Interviewer: The target is the putative Se/S carrier protein-like domain-containing protein from Paenibacillus.

Target sequence: MNGTEAEEWLLAFDSTQHALRMEMLMDYLELDIDTCPTPAQITAGCALSIQFQPDDLEAVRTLIRTERIEIRGIFYKQDDQYIQLIESVEE

Starting nanobody binder, numbered sequentially: EVQLVESGGGLVQPGGSLRLSCAASGRTSSIYIMGWFRQAPGKGRELVASIISSDGSTYYPDSVEGRFTISRDNAKRMVYLQMNSLRAEDTAVYYCAALAPVTPNKLVWYWGQGTQVTVSS

Computed backbone of the complex, before any changes:
Amino acid sequence: MNGTEAEEWLLAFDSTQHALRMEMLMDYLELDIDTCPTPAQITAGCALSIQFQPDDLEAVRTLIRTERIEIRGIFYKQDDQYIQLIESVEE
Amino acid sequence: EVQLVESGGGLVQPGGSLRLSCAASGRTSSIYIMGWFRQAPGKGRELVASIISSDGSTYYPDSVEGRFTISRDNAKRMVYLQMNSLRAEDTAVYYCAALAPVTPNKLVWYWGQGTQVTVSS
């Protein structure tokens, strides 16, 4: 198990109220999450993000769409850089 | 490390008003969100009001919108919940809570001990 680096998947917000709402929805669904300050590579200031498990990506995308959660983007960490996941925007 | 102490709970008649207070101490400058939650017997804990530290904006669920008001006094490190037009279904233990760092990269909710609010004739 020690041959690969753990991936960090991150849902970043510009709106703290939407971050709070999403945290509560994800917790209600018993997703394994950690709330954290948004990394400086993504935005400066006191923005919030939620770390989540890669296997939960589709559940996260569904919540964002159905609950109309405003996000900055979904990111994953690779080699100490955050890379934004490019999503279809028709939902 | 944030410590929170609630006060102001009690027994009140339906239609009455009550004001809860929360004194915050410790590393209060790092708090992102202050909030009030409640938990009725046999039910889950629910958010009833929140206030964002950076801009003072507030949020209320529909069940209390228009009846409850969160406010703060930063100089005194106090947060308040004004509860008006109380109903029997508002009976619960009310908790003050703060979202703040436990490590530089992880935020957790810190909780007070809770204060009982009972709405009964």

Designer: Every structure and effect here is computed by comparing predicted interfaces, and none is measured.

Interviewer: What does S50->D + L107->S do to the binder?

Designer: The variant ranks far worse, and the model cannot place it with confidence. In the starting design, CDR3's L107 packs against the target's T35, C36 and P37, and their backbones share a hydrogen bond at T35. Serine offers much less nonpolar surface, while aspartate at CDR2 position 50 would bring charge near the target's L20. Either could hurt.

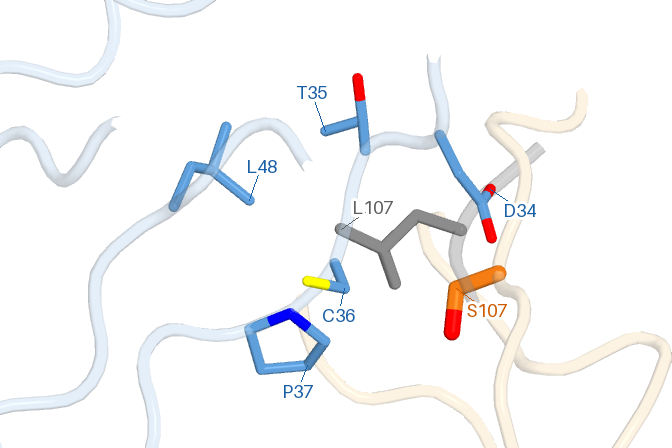
Binder edit L107->S near target T35, C36 and P37, with the old side chain gray, the new one orange and target residues blue. The close-ups each come from a single predicted structure, whose polar contacts are dashed; the text goes by what most predictions agree on, which may be fewer bonds.

Interviewer: And I33->M + S57->G?

Designer: It scores far below the baseline, with no reliable pose. I33, in CDR1, rests on the target's helical T16 and L20, where flexible methionine may fit less well. S57 has no consistent target contact, though glycine could loosen CDR2.

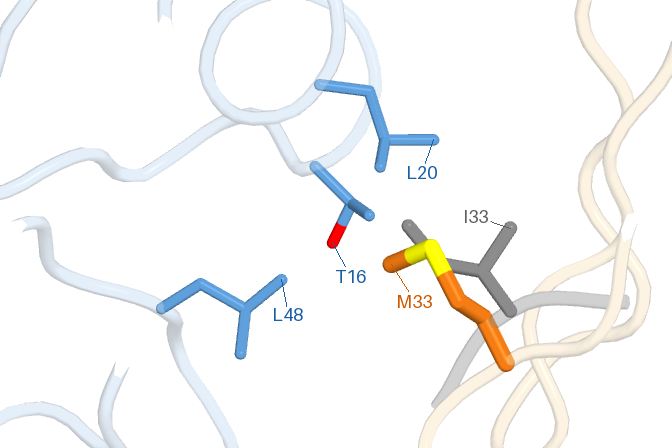
Binder edit I33->M beside target T16, L20 and L48.

Interviewer: How does Y32->W + S57->E fare?

Designer: It is predicted to bind more tightly and becomes the baseline. In CDR1, Y32 packs on the target's L48, whereas tryptophan also reaches P37 and C46. Its broader ring plausibly covers this nonpolar patch better. E57 makes no lasting contact, but its contribution cannot be separated out.

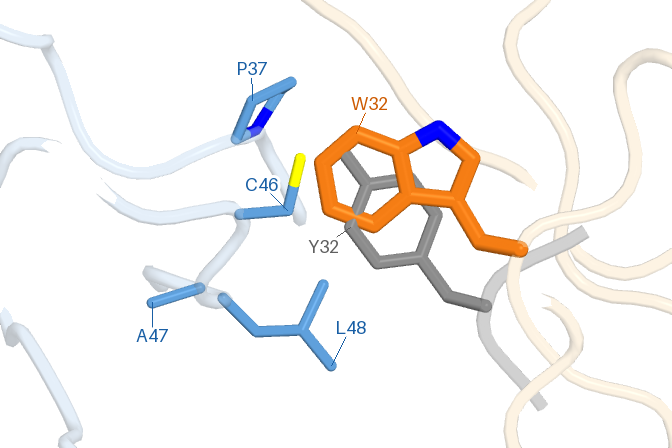
Binder edit Y32->W with target P37, C46, A47 and L48.

Interviewer: What about N105->G + L107->Y?

Designer: The model finds binding far less likely and settles on no trustworthy pose. N105, in CDR3, only grazes the target around T35 to P37, but glycine could make the loop floppier. Tyrosine may also be too bulky for the place L107 occupies.

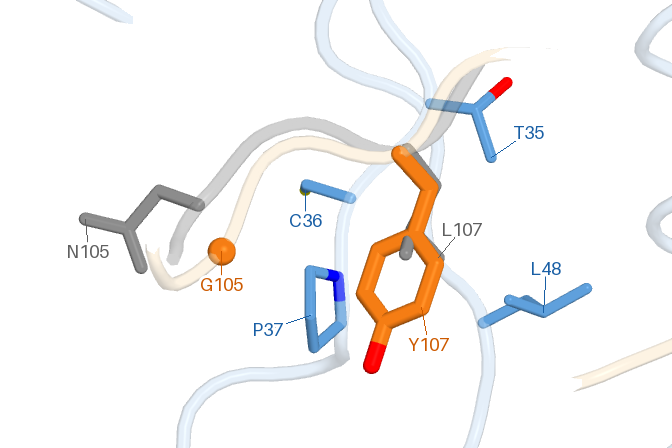
Binder edits N105->G + L107->Y laid onto the earlier pose, near target T35, C36, P37 and L48.

Interviewer: What happens with M34->T + S50->T?

Designer: Predicted affinity is higher, so both edits join the baseline. The contacts don't explain the gain. Binder position 34, in CDR1, has no steady contact before or after, and T50 just brushes the target's L20, as serine does. The threonines might help support the loops.

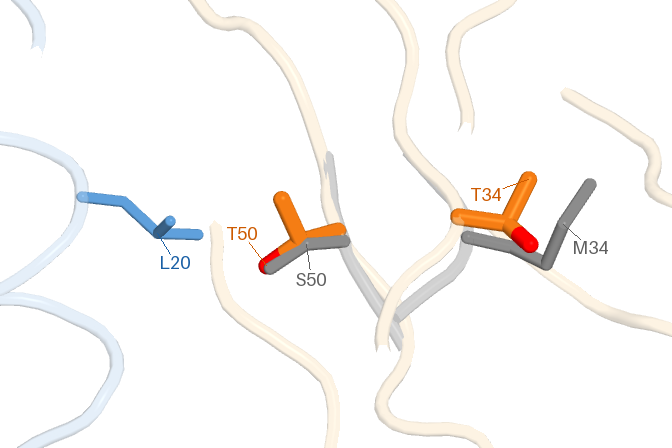
Binder edits M34->T + S50->T, shown with target L20.

Interviewer: And N105->D + W109->R?

Designer: That ranks far worse, and its placement is uncertain. W109, in CDR3, packs on the target's L20 and hydrogen-bonds to E23. Arginine could in principle pair with that glutamate, but it lacks the aromatic face for covering leucine. The new charge at binder position 105 may also contribute.

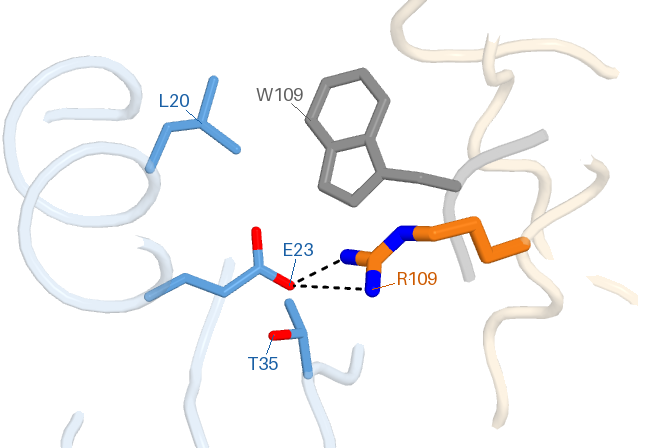
Binder edit W109->R near target L20, E23 and T35.

Interviewer: Where does T50->V + Y59->K land?

Designer: Far below the baseline. Y59, in CDR2, packs against the target's Q17, which lysine hardly reaches. Valine keeps threonine's faint touch on the target's L20. Losing the ring's flat packing surface therefore looks the likelier cause.

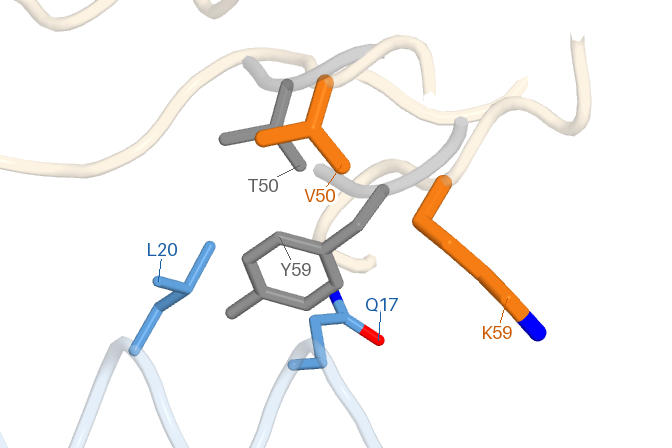
Binder edits T50->V + Y59->K beside target Q17 and L20.

Interviewer: What does Y59->H + W109->L give?

Designer: It is predicted to bind more weakly, in a different pose. H59 still packs on the target's Q17 and adds packing and a hydrogen bond with R21. L109 lies against the target's M24, D27 and Y28, giving up tryptophan's contacts with L20 and E23. Leucine's side chain cannot donate a hydrogen bond, which may help explain the shift.

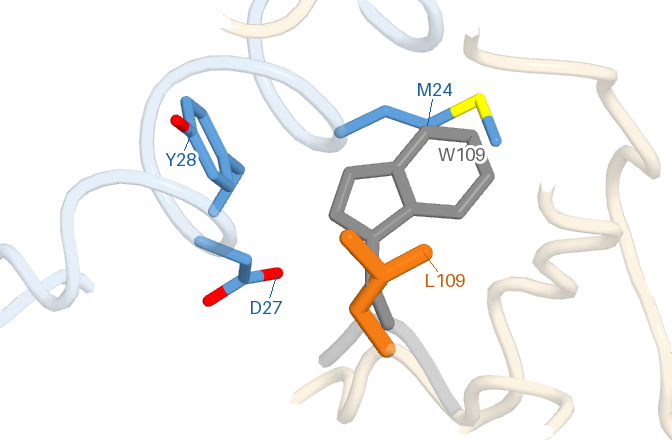
Binder edit W109->L with target M24, D27 and Y28, the old binder laid onto the new pose.

Interviewer: How about W32->Y + L107->Y?

Designer: It is far less likely to bind, by the model, and no dependable pose emerges. The edits disturb both W32's cover of the target's P37, C46 and L48 and L107's fit against T35 to P37. Since the starting design docks with Y32, suspicion falls more on Y107.

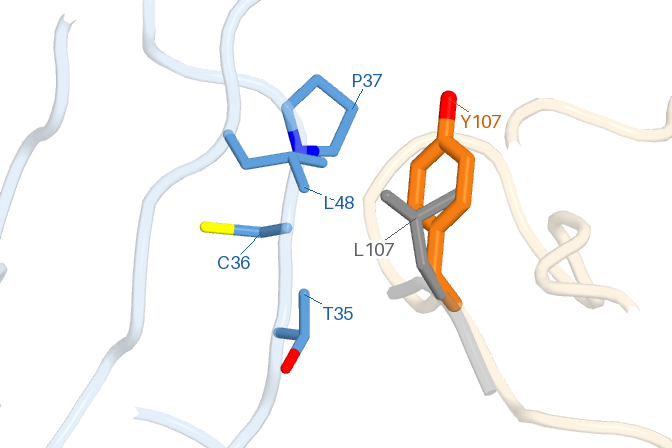
Binder edit L107->Y laid onto the earlier pose, near target T35, C36, P37 and L48.

Interviewer: And P104->F + N105->V?

Designer: Predicted affinity is lower. Before and after, these CDR3 positions only skim the target, 104 at P37 and 105 along T35 to P37. The more hydrophobic side chains gain no real packing. The contacts leave the drop unexplained, though removing proline could alter the loop's shape.

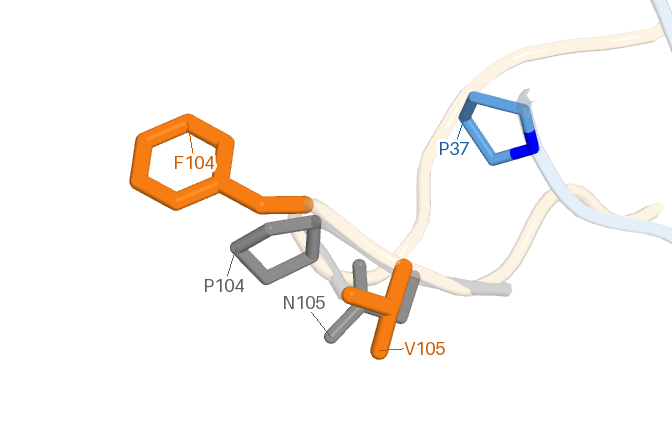
Binder edits P104->F + N105->V near target P37.

Interviewer: What comes of L99->G + L107->M?

Designer: The variant ranks far worse and docks differently. Glycine removes the packing of CDR3's L99 on the target's L48. M107 lies against the target's E23, without leucine's packing on T35 to P37 or the backbone hydrogen bond. That bond needs no particular side chain, but probably depends on side chains holding the loop in place.

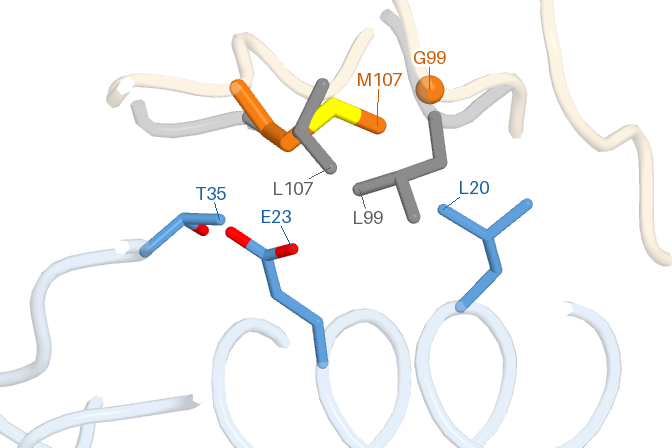
Binder edits L99->G + L107->M with target L20, E23 and T35, the old binder laid onto the new pose.

Interviewer: What about W32->Y + E57->S?

Designer: It scores below the baseline. Tyrosine keeps the target's P37 but loses C46 and L48, and the binder's framework residue F37 no longer packs on the target's M24. Position 57 makes no steady contact either way. This reversal supports the earlier gain from the pair, with tryptophan the more plausible source.

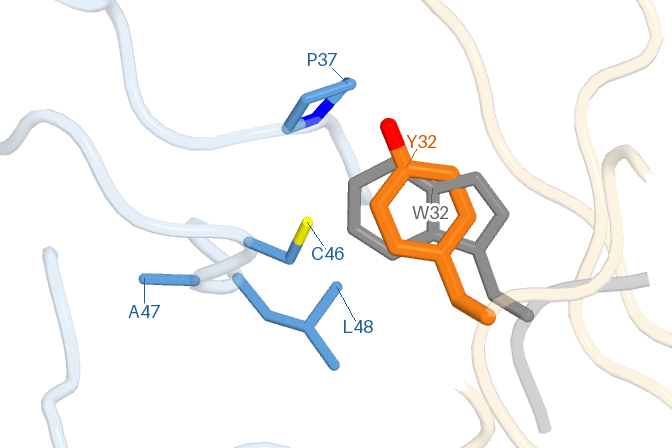
Binder edit W32->Y with target P37, C46, A47 and L48.

Interviewer: And K106->R + L107->Y?

Designer: Binding is far less likely, by the model, which offers no convincing pose. In CDR3, K106 packs on the target's D34 and forms a salt bridge with it. Arginine preserves the charge, though with a different shape. Every variant with Y107 so far has ranked far worse, so this says little about arginine itself.

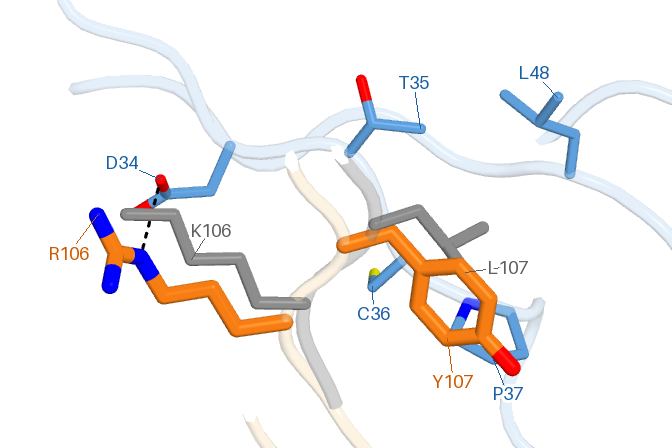
Binder edits K106->R + L107->Y near target D34, T35, C36 and P37.

Interviewer: How does T50->V + Y59->W compare?

Designer: It is predicted to bind more tightly and is the new baseline. W59 keeps the packing on the target's Q17 and adds a hydrogen bond to it, as an indole ring can. V50 still only grazes the target's L20. Elsewhere, binder W32 trades the target's C46 for A47, L107 gains L48, and W109 loses its packing on L20. The earlier T50->V + Y59->K differs only at 59, so the predictions strongly prefer tryptophan to lysine there.

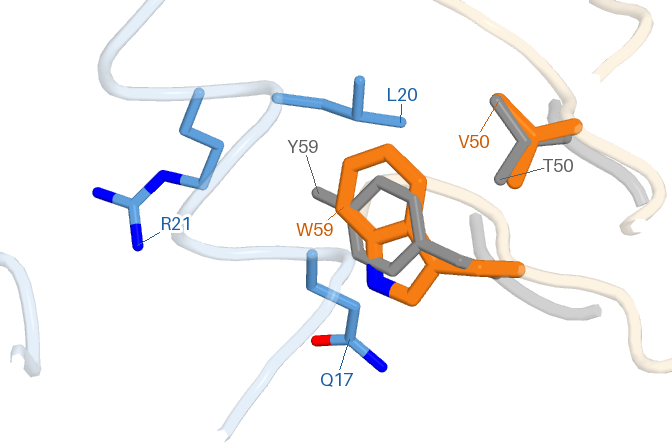
Binder edits T50->V + Y59->W beside target Q17, L20 and R21.

Interviewer: What does I33->M + P104->I do?

Designer: It scores far below the baseline. M33 keeps the target's L20 and adds L48, and binder V50 now packs on L20, but L107 loses L48. I104, like proline, scarcely meets the target's P37. Methionine may crowd the patch, or CDR3 may miss proline's rigidity. Both edited positions have featured in earlier setbacks, so neither can be singled out.

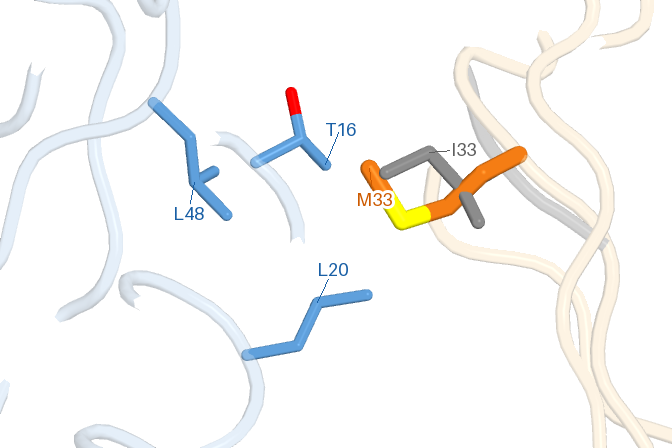
Binder edit I33->M with target T16, L20 and L48.

Interviewer: And I33->L + N105->Q?

Designer: It ranks about the same, and the baseline stays. Leucine packs on the target's L20 as isoleucine does, and glutamine remains at the fringe of T35 to P37. Binder W109 regains L20 while L107 loses L48. Both edits preserve the side chain's character, which may be why they are tolerated.

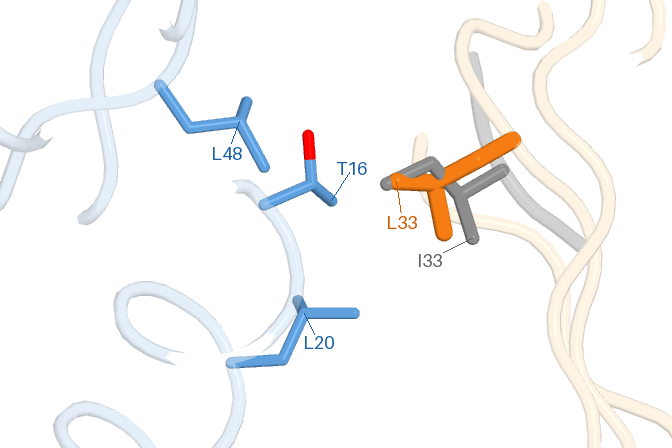
Binder edit I33->L with target T16, L20 and L48.

Interviewer: What happens with I52->T + W59->Q?

Designer: Predicted affinity is lower. In CDR2, T52 loses isoleucine's packing on the target's T16. Q59 packs on T16 and Q17 and hydrogen-bonds to Q17's backbone, and binder Y60 gains a backbone hydrogen bond with Q17. Binder I33 moves from the target's L20 to L48, V50 picks up L20, and framework L47 loses the target's M24. The new polar contacts apparently don't repay the lost packing.

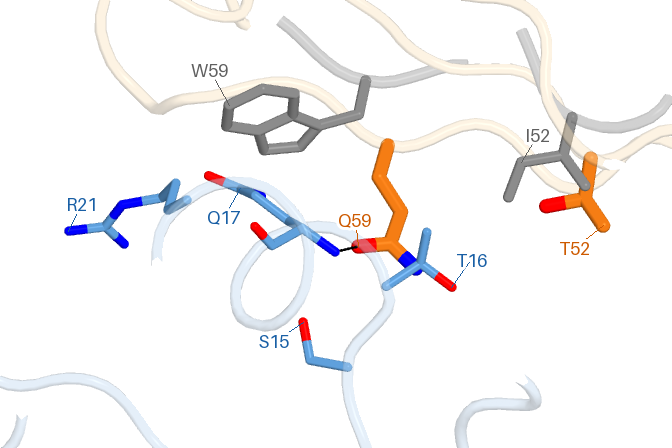
Binder edits I52->T + W59->Q near target S15, T16, Q17 and R21.

Interviewer: And I52->H + W59->L?

Designer: It is predicted to bind far more weakly. H52 still packs on the target's T16 and L59 on Q17, but the hydrogen bond to Q17 is gone. Binder W32 gains the target's C46 and V50 gains L20, while L107 loses L48. The missing ring and bond may matter, as may histidine's polarity, but the contacts only partly explain so large a drop.

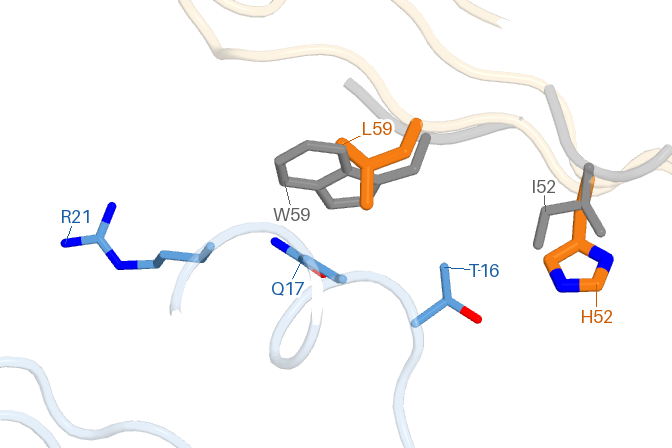
Binder edits I52->H + W59->L near target T16, Q17 and R21.

Interviewer: Which design comes out best overall?

Designer: The one carrying Y32->W + M34->T + S50->V + S57->E + Y59->W. It ranks far better than the start, and its predicted interface is moderately confident.

Its sequence is: EVQLVESGGGLVQPGGSLRLSCAASGRTSSIWITGWFRQAPGKGRELVAVIISSDGETWYPDSVEGRFTISRDNAKRMVYLQMNSLRAEDTAVYYCAALAPVTPNKLVWYWGQGTQVTVSS

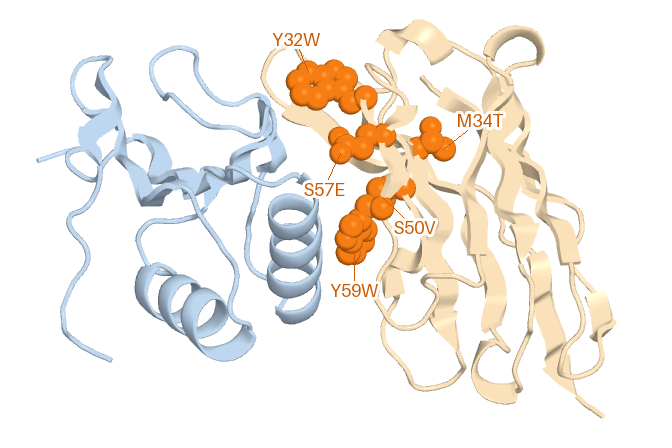
The whole final complex, with the target pale blue, the binder pale orange and side chains that differ from the start as orange spheres.

Interviewer: What does this target want from a binder?

Designer: Along the target's strand, the predictions favor keeping binder L107 against T35 to P37, with its backbone hydrogen bond, and K106 paired with D34. Next door, they favor a broad tryptophan at binder position 32 over the target's P37, A47 and L48, with L99 also on L48.

On the target's helical face, they favor side chains that can both pack and hydrogen-bond, with binder W59 at Q17 and W109 at E23. Branched nonpolar residues suit binder position 52 against T16 and position 33 against L20, where isoleucine or leucine seems acceptable. The binder's framework F37 and L47 cover the target's M24.

The predictions discourage serine, tyrosine or methionine at binder position 107, methionine at 33, and replacing P104, W59 or W109. Because the edits come in pairs, most of these preferences are inferred from patterns across variants.